# Nanobody designs against a Pirellulaceae dihydrofolate reductase

## The target and its site

The target is dihydrofolate reductase from Pirellulaceae, an enzyme of the family that reduces dihydrofolate to tetrahydrofolate; the chain used here may be one domain of it. All structures and binding outcomes described below are computed, not measured, so whether any of these designs really binds is unknown.

Target sequence: MRKIIYFVTASLDGFIARPSGAIDWLIQAEGNEDFGFATFLESIDTVVQGRNTYEQVLTFGPYPYAEKKNFVFSRKLLQCQHAEVVRQGVSDFVRWIHSRPGKDVWLVGGGQLAASFLHVGAIDEIKVFVQPILLGEGLPIVAHIGRDTRLKVKYSHTFGQGLVQIDYDVLR

The site is built mainly from two loops. The first runs from D24 to F35 and is rich in acidic residues: D24, E30, E33 and D34. The second runs from G61 to E67 and offers two prolines, P62 and P64, with F60 at its edge. Between them lies an apolar patch made by F7 and T9 on strands, F35 in the first loop, and F37 and L41 on a helix.

The binder is a nanobody of 116 residues. Residue numbers count sequentially along each chain.

Starting binder sequence: QVQLVESGGGLVQPRGSLRLSCAASGFKGFRYSMSWYRQAPGKEREMVSTIFFIFNPKNYSDSVKGRFTISRDNAKNTVYLHMNSLKPEDTAVYYCNAHVPEDGPWGQGTQVTVSS

This is the structural model for those sequences.
């Protein structure tokens, strides 16, 4: 079964961005260190984003995920240069993904879309990279969903520069 | 004042190699990525390779994949393009560009000529 994986980086206090959306606080990798990202990219064939996340990614340079199948959730956009626009609900999209063969699916974010996927039980794993910073406020890693979701730790690893990877299975 | 200076271009025989450098100065803020582009006479500028500074992913155009490698040296504030197995079709002016929260500068370019 194809997995839907929330691969994300966050502050120690659980934010993925400043309230403005800024990510100027993220560690920039040194040397050839990639924190396992190349291996993760090889394991997925599909990238899923909310509108705000997609628009922010466009500002990072040439679109980084062009070799993958790309989907952007939006009721407002008519089309995207680098992605197919999904207007249907998350449940319908997840059923469609599970009806097709392929590799795993990367849920990029943001926290509102992640909450929508969690609400329908669609996230199989969370891979979080914890930055060594407390922001005090910001956009949460998962927006409000009104209930707890239990996690089981699978793996953890401390990288240089103080970045800590924690992989979880999402329990249902 | 932000400046990008490309160097390392030149005349090379087919199947030869070159290393281009893009030295950055005057940056004081966060950078998302740096890219190499190229433009041959009469053609549109095209992306060649990009290195992103968070998680360090690297992208390549199909025409150079497997032959070119992008890398960086943070201590020198420099990004490199290692070009191997060069073909006459790689002849172009090569430019670097930095992607920052505000529009970033372009360098003046360095000529790469692969003899036919």
């Amino acid at each position: 079964m194809r997995k839907i994986i929330y691969f994300v980086t966050a502050s120690l206090d659980g934010f993925i961005a400043r309230p403005s959306g800024a990510i100027d606080w993220l560690i920039q990798a040194e040397g050839n260190e990639d924190f396992g990202f190349a291996t993760f990219l090889e394991s997925i064939d599909t990238v899923v984003q909310g509108r705000n996340t997609y628009e922010q990614v466009l500002t990072f340079g040439p679109y980084p995920y062009a070799e993958k199948k790309n989907f952007v959730f939006s009721r407002k956009l008519l089309q995207c240069q680098h992605a197919e626009v999904v207007r249907q609900g998350v449940s319908d999209f997840v059923r469609w993904i599970h009806s097709r063969p392929g590799k795993d699916v990367w849920l990029v974010g943001g926290g509102q879309l992640a909450a929508s996927f969690l609400h329908v039980g669609a996230i199989d794993e969370i891979k979080v990279f914890v930055q060594p910073i407390l922001l005090g406020e910001g956009l949460p890693i998962v927006a409000h969903i009104g209930r707890d979701t239990r996690l089981k730790v699978k793996y953890s690893h401390t990288f240089g520069q103080g970045l800590v990877q924690i992989d979880y299975d999402v329990l249902r | 004042q932000v400046q990008l200076v490309e160097s390392g271009g030149g005349l090379v025989q087919p199947r030869g190699s070159l290393r281009l450098s893009c030295a950055a100065s005057g940056f004081k803020g966060f950078r998302y990525s740096m890219s190499w582009y190229r433009q041959a006479p009469g053609k549109e500028r095209e992306m060649v390779s990009t290195i992103f500074f968070i998680f360090n992913p690297k992208n390549y155009s199909d025409s150079v994949k497997g032959r070119f490698t992008i890398s960086r040296d943070n201590a020198k504030n420099t990004v490199y393009l290692h070009m191997n197995s060069l073909k006459p079709e790689d002849t172009a002016v090569y430019y670097c560009n930095a992607h920052v929260p505000e529009d970033g500068p372009w360098g003046q370019g360095t000529q790469v000529t692969v003899s036919s």

In the starting model, binder F55 sits in the apolar patch, against F7, T9, F35, F37 and F129. F52 packs on F60 and P64, I54 on L26, and P57 on F37. The side chain of S33 hydrogen-bonds to the backbone of F60, and the backbones of F53 and A29 hydrogen-bond to each other. On the framework, K65 forms a salt bridge with E67.

## The CDR1 tip and the edge of CDR2

The first design carries F30K/N59V, one change at the tip of CDR1 and one at the end of CDR2. The binder bearing F30K/N59V is predicted to stick to the target better than the starting design. F30 packs on D24 and Q28; K30 touches D24, L26 and Q28 only lightly. N59 gives up a side-chain hydrogen bond to the backbone of P64, and V59 packs on P64 instead. A positive charge near D24 may help, though the two changes are not separated. This becomes the working design.

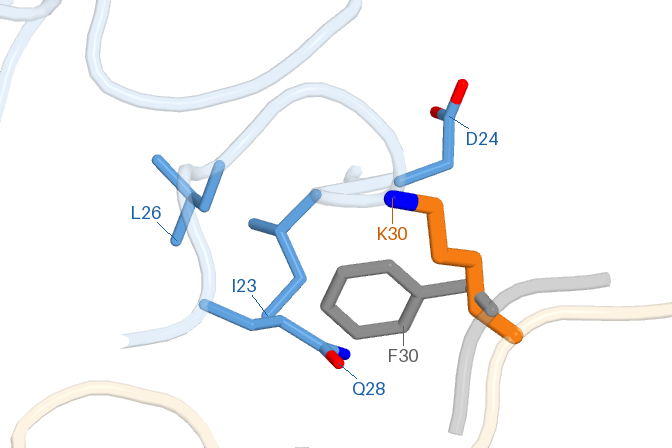
Close-up of F30K, with the old side chain in gray, the new one in orange and target residues I23, D24, L26 and Q28 in blue. The close-ups each come from a single predicted structure, whose polar contacts are dashed; a bond that most other predictions lack is treated as absent in the text.

The next design combines Y32E/I54L/H99M. With these changes, the binder may well bind the target much less avidly, so the working design stays. Y32 packs on I23 and F60, whereas E32 keeps only F60. L54 holds the same contact with L26 that I54 has. In CDR3, H99 packs on G61 and P62, while M99 merely grazes G61. A likely contributor is the negative charge of E32, placed near a loop that is already acidic.

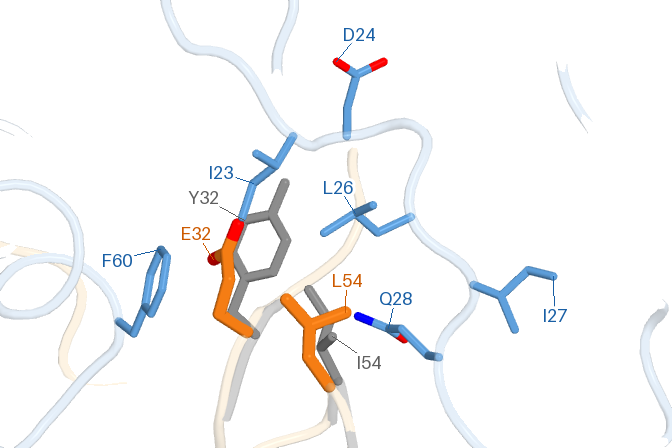
Close-up of Y32E and I54L, with target residues I23, D24, L26, I27, Q28 and F60.

R31P/F52Y/I54L follows. The takeaway for this design is that binding is predicted to deteriorate, and the working design is kept. The contacts do not show why. The backbone of residue 31 still hydrogen-bonds to Q28 with proline in place, and L54 still packs on L26. Y52 keeps the contacts of F52 with F60, G61 and P64, and its side chain adds a hydrogen bond to the backbone of P62. Something beyond these contacts must be responsible, and the three changes cannot be told apart.

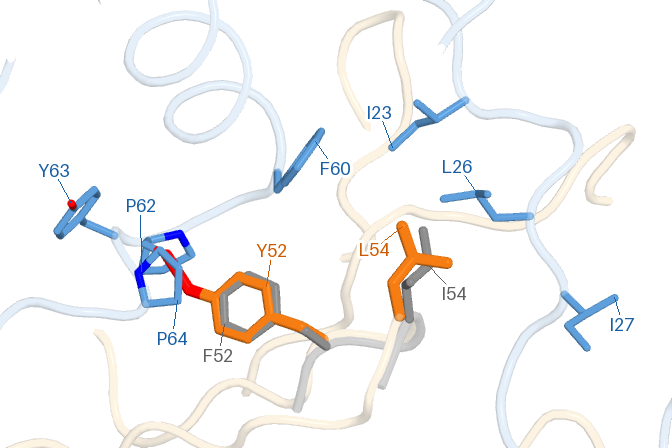
Close-up of F52Y and I54L, with target residues I23, L26, I27, F60, P62, Y63 and P64.

## CDR2 between the two loops

Y32F/F53I/P57L changes one CDR1 residue and two in CDR2. This variant's engagement with the target likely fades, and it is set aside. F32 has no steady contact, where Y32 packs on I23 and F60. F53 packs on Q28 and shares a backbone hydrogen bond with A29; I53 loses both and turns to F60. R72 also loses its side-chain hydrogen bond to the backbone of A29. L57, by contrast, keeps F37 and adds L41 and Y65. The loosened hold on Q28 and A29 probably outweighs that gain.

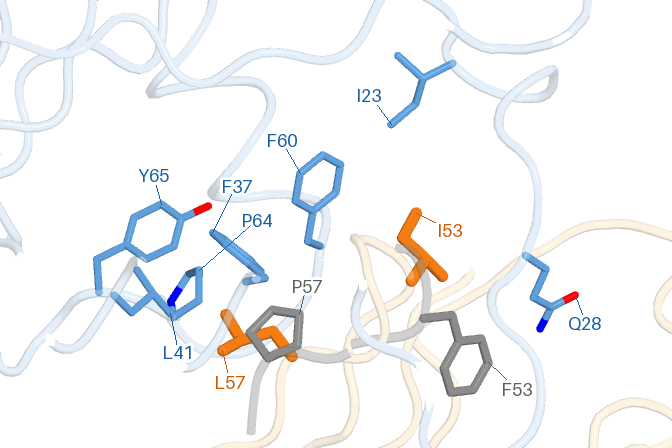
Close-up of F53I and P57L, with target residues I23, Q28, F37, L41, F60, P64 and Y65.

S35N/F52W/N56G comes next. In terms of binding the target, these changes presumably make the binder far inferior to the working design, which remains in place. N35 packs on P62, which S35 only brushes, and W52 retains the contacts of F52 with F60, G61 and P64. The clear loss is at position 56: the side chain of N56 hydrogen-bonds to the backbone of E33 in the working design, and G56 has no side chain to do so. That loss plausibly matters, although the other two changes may contribute.

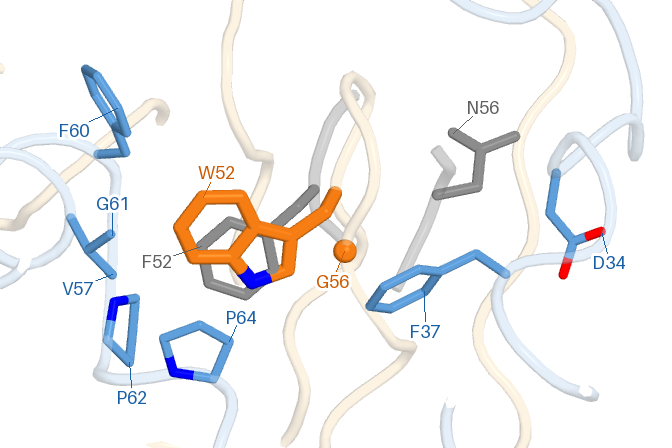
Close-up of F52W and N56G, with target residues D34, F37, V57, F60, G61, P62 and P64.

I54L/D103G pairs a CDR2 change with one in CDR3. The binder bearing it is predicted to stick to the target worse than the working design, and it is not adopted. L54 packs on L26 just as I54 does, and residue 103 has no steady target contact as either aspartate or glycine. K30 even gains a side-chain hydrogen bond to the backbone of L26. The contacts therefore leave this result unexplained.

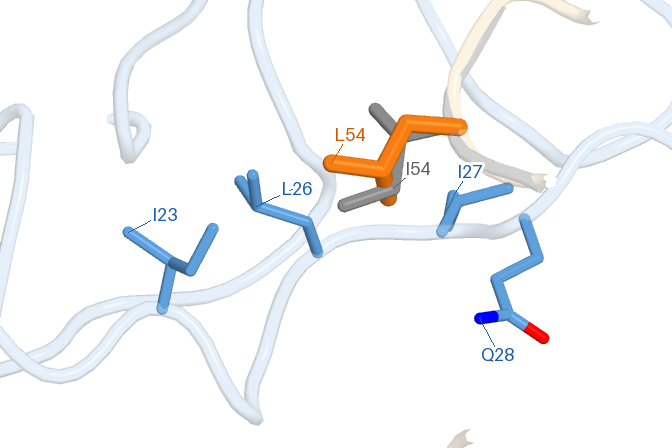
Close-up of I54L, with target residues I23, L26, I27 and Q28.

## The apolar patch and the CDR1 tip

Y32R/F55Q reaches into the apolar patch. With these changes, the binder may well bind the target far less avidly, and the working design stands. F55 packs on F7, T9, F35, F37 and F129. Q55 keeps F7, F35 and F37 and adds a side-chain hydrogen bond to the backbone of F35, but loses T9 and F129. R32 keeps F60 and loses I23. A polar amide is probably a poor substitute for an aromatic ring among so many phenylalanines, though the change at position 32 shares the blame.

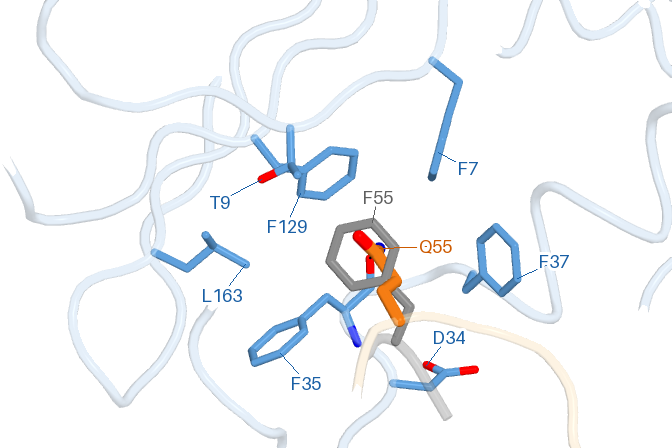
Close-up of F55Q, with target residues F7, T9, D34, F35, F37, F129 and L163.

K30F/Y32S/F53L puts phenylalanine back at position 30 and changes two further residues. The takeaway is a large predicted deterioration in binding, and the design is dropped. F30 packs on I23 and D24. S32 still packs on F60 and hydrogen-bonds through its side chain to that residue's backbone, but it no longer reaches I23. L53 keeps both contacts of F53, with Q28 and A29. One plausible factor is the loss of lysine's positive charge beside D24, but no single change is isolated.

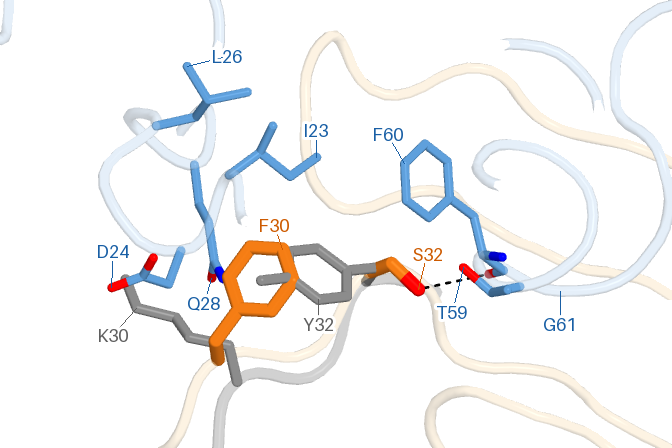
Close-up of K30F and Y32S, with target residues I23, D24, L26, Q28, T59, F60 and G61.

## The binder's centre against F60 to P64

Y32F/S35K/T50D places two charged residues near the middle of the interface. This variant's engagement with the target likely fades badly, and the working design is retained. The model does not settle on a trustworthy position for the binder, so the new contacts cannot be read. In the working design, T50 packs on P62 and S35 lies close to the same proline. Charged side chains are probably unwelcome against that apolar surface, but this remains a guess.

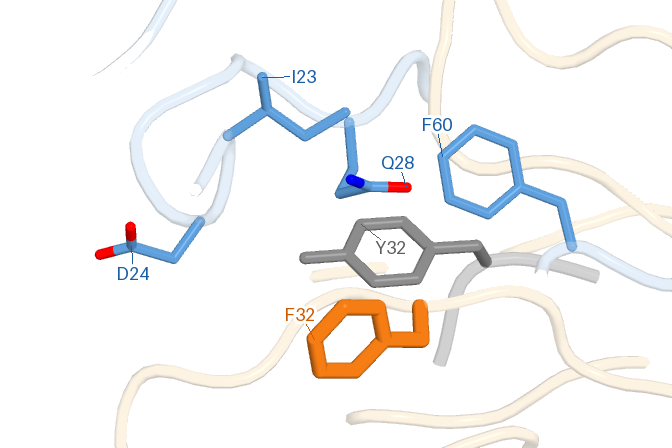
Close-up of Y32F, with target residues I23, D24, Q28 and F60.

Y32L/F52I/I54V trades two aromatic residues for aliphatic ones and trims a third side chain. In terms of binding the target, it presumably makes the binder far inferior to the working design, which is unchanged. L32 keeps F60 but not I23. I52 keeps F60 and P64 but not G61. V54 still packs on L26. The smaller, non-aromatic side chain at position 52 may cover the second loop less well, though position 32 changes at the same time.

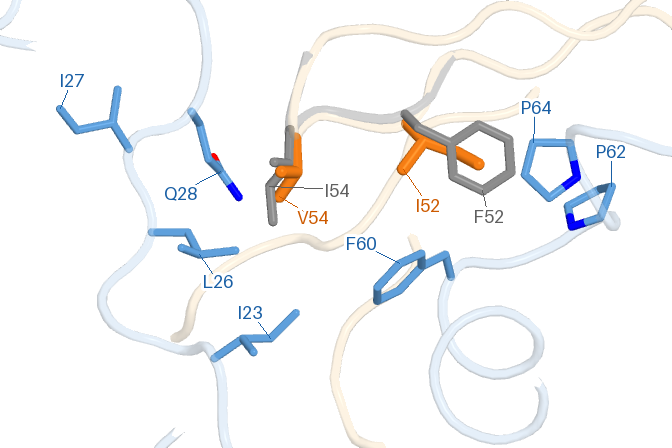
Close-up of F52I and I54V, with target residues I23, L26, I27, Q28, F60, P62 and P64.

Y32S/F52V/I54K alters the same three positions in another way. The binder bearing these changes is predicted to stick to the target much worse than the working design, so it goes no further. Again the modelled placement is too uncertain for its contacts to be trusted. What is at stake is clear from the working design: Y32 on I23 and F60, F52 on F60, G61 and P64, and I54 on L26. Replacing two aromatic side chains with small ones likely strips away much of that apolar contact.

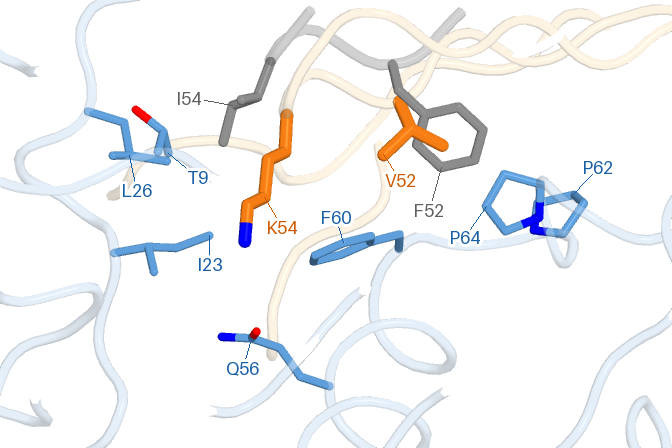
Close-up of F52V and I54K, with target residues T9, I23, L26, Q56, F60, P62 and P64.

## CDR2 over L26, A29 and the F37 helix

Y32K/I54Q/P57L changes CDR1 once and CDR2 twice. With these changes, the binder may well bind the target more avidly, and it becomes the new working design. K32 packs on F60 but gives up I23. Q54 gives up the packing of I54 on L26, while its backbone now hydrogen-bonds with that of A29. L57 keeps F37 and adds L41. K30 gains a side-chain hydrogen bond to the backbone of L26, whereas F55 loses F129 and N74 loses its bond to the backbone of A29. The added apolar contact from L57 may help, but the benefit cannot be assigned to one change.

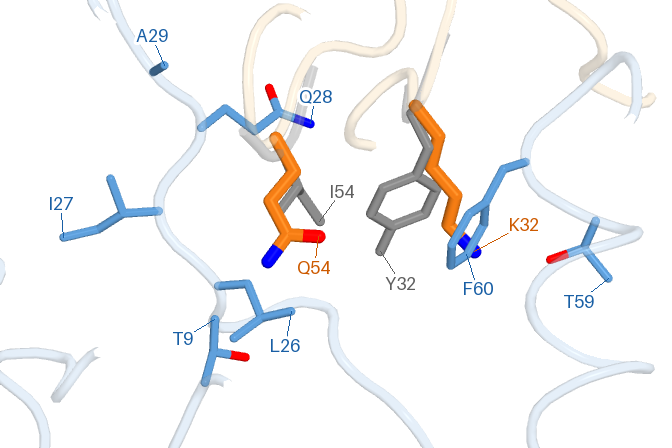
Close-up of Y32K and I54Q, with target residues T9, L26, I27, Q28, A29, T59 and F60.

F52W/Q54L/F55W enlarges two aromatic residues and makes position 54 apolar again. The takeaway is that binding is expected to deteriorate, and the working design holds its place. On contacts alone this is surprising. W52 packs on F60, P62 and P64 and hydrogen-bonds through its side chain to the backbone of P62. L54 packs on L26 and keeps the backbone bond with A29. W55 keeps F7, F35 and F37 and regains F129. The contacts offer no explanation.

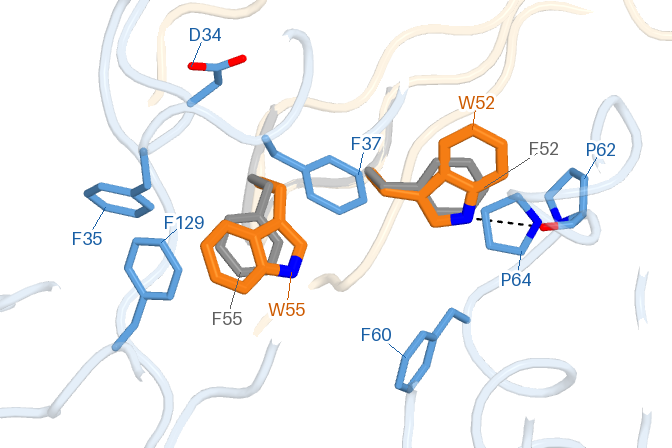
Close-up of F52W and F55W, with target residues D34, F35, F37, F60, P62, P64 and F129.

S33I/L57Y pairs a CDR1 change with one over the helix. This variant's engagement with the target likely fades, and it is not carried forward. Y57 keeps F37 and L41, adds P64, and hydrogen-bonds through its side chain to the backbone of P64. S33, however, makes a side-chain hydrogen bond to the backbone of F60 that isoleucine cannot make; I33 only packs there. K32 and F52 also lose their contact with F60. The missing hydrogen bond is a reasonable suspect.

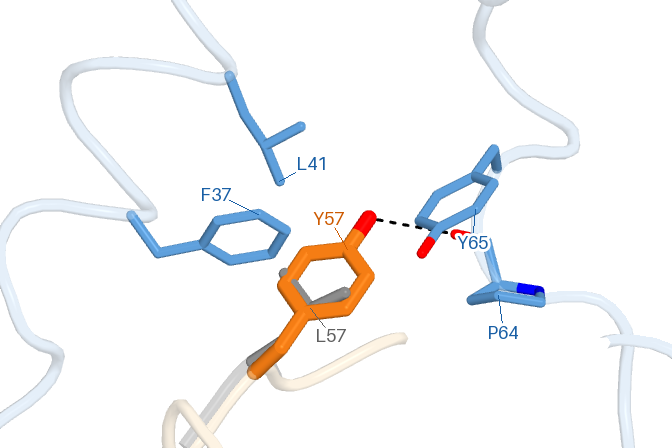
Close-up of L57Y, with target residues F37, L41, P64 and Y65.

## CDR1 and F52 around F60

K32Y/V59N/D103E returns positions 32 and 59 to their starting residues and lengthens an acidic side chain in CDR3. In terms of binding the target, it presumably makes the binder about on par with the working design, which is kept. Y32 packs on I23 and F60, where K32 has only F60. N59 hydrogen-bonds through its side chain to the backbone of P64, which V59 only lightly touches. Residue 103 has no steady contact either way. The simplest reading is that these exchanges matter little or offset one another.

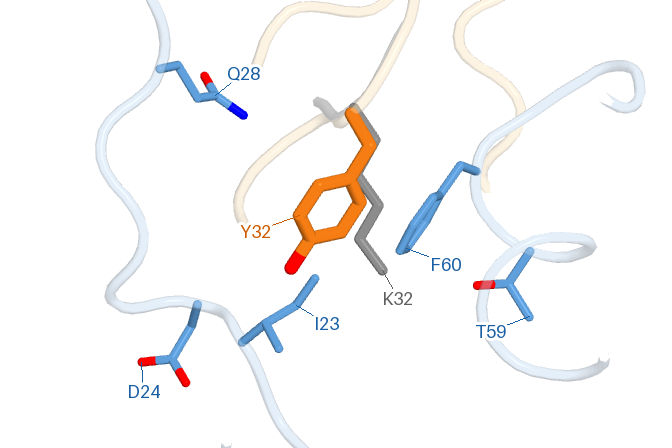
Close-up of K32Y, with target residues I23, D24, Q28, T59 and F60.

S35H/F52L alters two neighbours of the second loop. The binder bearing these changes is predicted to stick to the target far worse than the working design, and it is discarded. H35 gains contacts: a side-chain hydrogen bond to the backbone of F60, and packing on G61 and P62. L52 keeps P64 but loses F60 and G61. The loss of the aromatic ring at position 52 probably costs more than the histidine returns, although added bulk at position 35 could also be at fault.

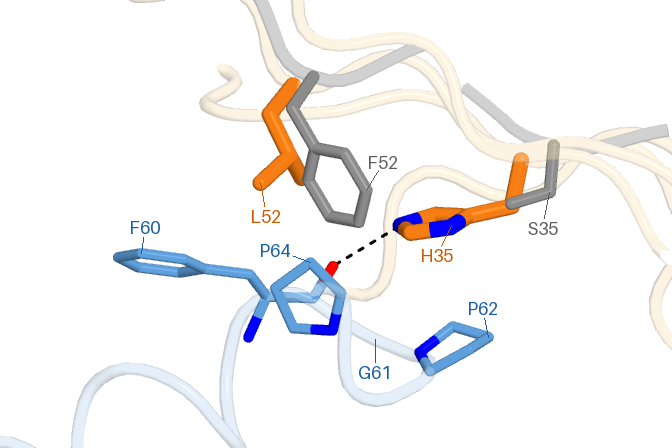
Close-up of S35H and F52L, with target residues F60, G61, P62 and P64.

S33D/S35V/N56H changes two CDR1 serines and the CDR2 asparagine. With these changes, the binder may well bind the target much less avidly, and the working design is untouched. No dependable placement emerges from the model, so the new contacts are unknown. In the working design, the side chain of S33 hydrogen-bonds to the backbone of F60, and that of N56 to the backbones of G31 and E33. Disturbing both anchors at once is a plausible cause.

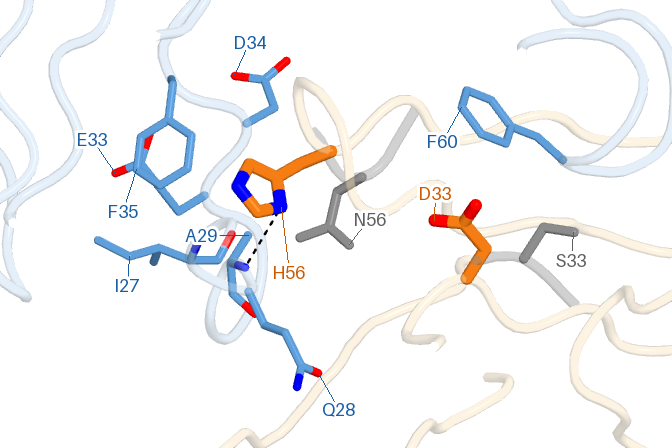
Close-up of S33D and N56H, with target residues I27, Q28, A29, E33, D34, F35 and F60.

M34V/F52Y joins a CDR1 change to a tyrosine in CDR2. The takeaway is that binding is predicted to hold roughly steady, and the working design is not replaced. Residue 34 has no steady target contact in either form. Y52 keeps F60 and P64, exchanges G61 for P62, and adds a side-chain hydrogen bond to the backbone of P62. K32 also hydrogen-bonds to T59. Tyrosine keeps the aromatic ring, which may be why little changes.

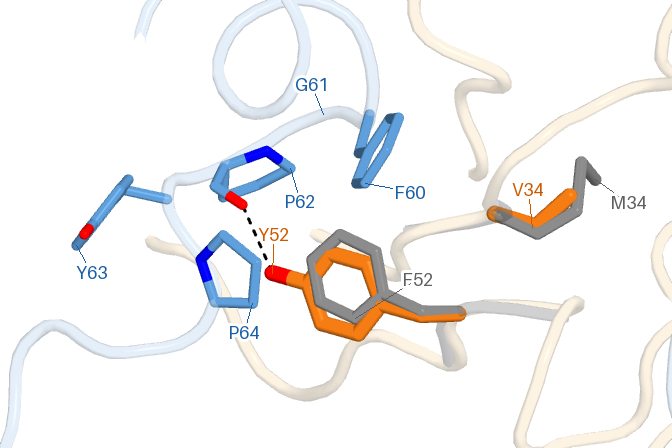
Close-up of M34V and F52Y, with target residues F60, G61, P62, Y63 and P64.

## The best design

The best design overall is the one that arrives with Y32K/I54Q/P57L on top of F30K/N59V. It is predicted to bind better than the starting design, and its modelled interface is confident.

Final binder sequence: QVQLVESGGGLVQPRGSLRLSCAASGFKGKRKSMSWYRQAPGKEREMVSTIFFQFNLKVYSDSVKGRFTISRDNAKNTVYLHMNSLKPEDTAVYYCNAHVPEDGPWGQGTQVTVSS

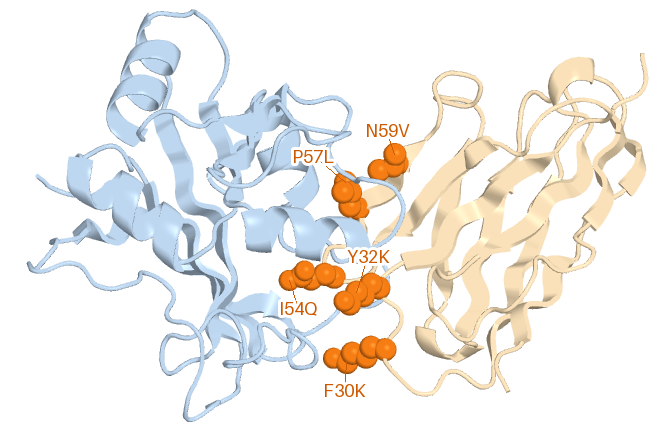
The whole final complex, with the target in pale blue, the binder in pale orange and the side chains that differ from the start as orange spheres.

## What this target wants from a binder

The predictions favor a CDR2 that carries most of the interface. Position 55 wants phenylalanine for the patch of F7, F35 and F37; glutamine and tryptophan there appear only in weaker designs. Position 52 wants an aromatic ring over F60 and P64. Phenylalanine is the safest choice and tyrosine holds level once, while isoleucine, valine and leucine all come with large predicted losses. Phenylalanine also looks best at 53, beside Q28 and A29.

Position 56 favors asparagine, whose side chain reaches the backbone of the acidic loop. Position 33 favors serine, which bonds to the backbone of F60. Position 35 seems to need a small residue: asparagine, lysine, histidine and valine there all belong to much weaker designs. Leucine at 57 suits F37 and L41, and glutamine at 54 is part of the best design, while leucine at 54 recurs in weaker ones.

At the CDR1 tip, lysine at 30 suits the surroundings of D24. Position 32 accepts lysine or tyrosine about equally, and position 59 accepts valine or asparagine, as judged from a design that changes both. K65, paired with E67, is never varied, so its worth is untested.

What to avoid, on these predictions, is acid at the contact surface, since aspartate or glutamate at 32, 33 or 50 appears only in much weaker designs. Shrinking the central aromatic residues is equally discouraged. Most changes were tested in groups, so these preferences are best held as working guesses. Extra contacts alone are also a poor guide, because several designs gain them and are still predicted to bind worse.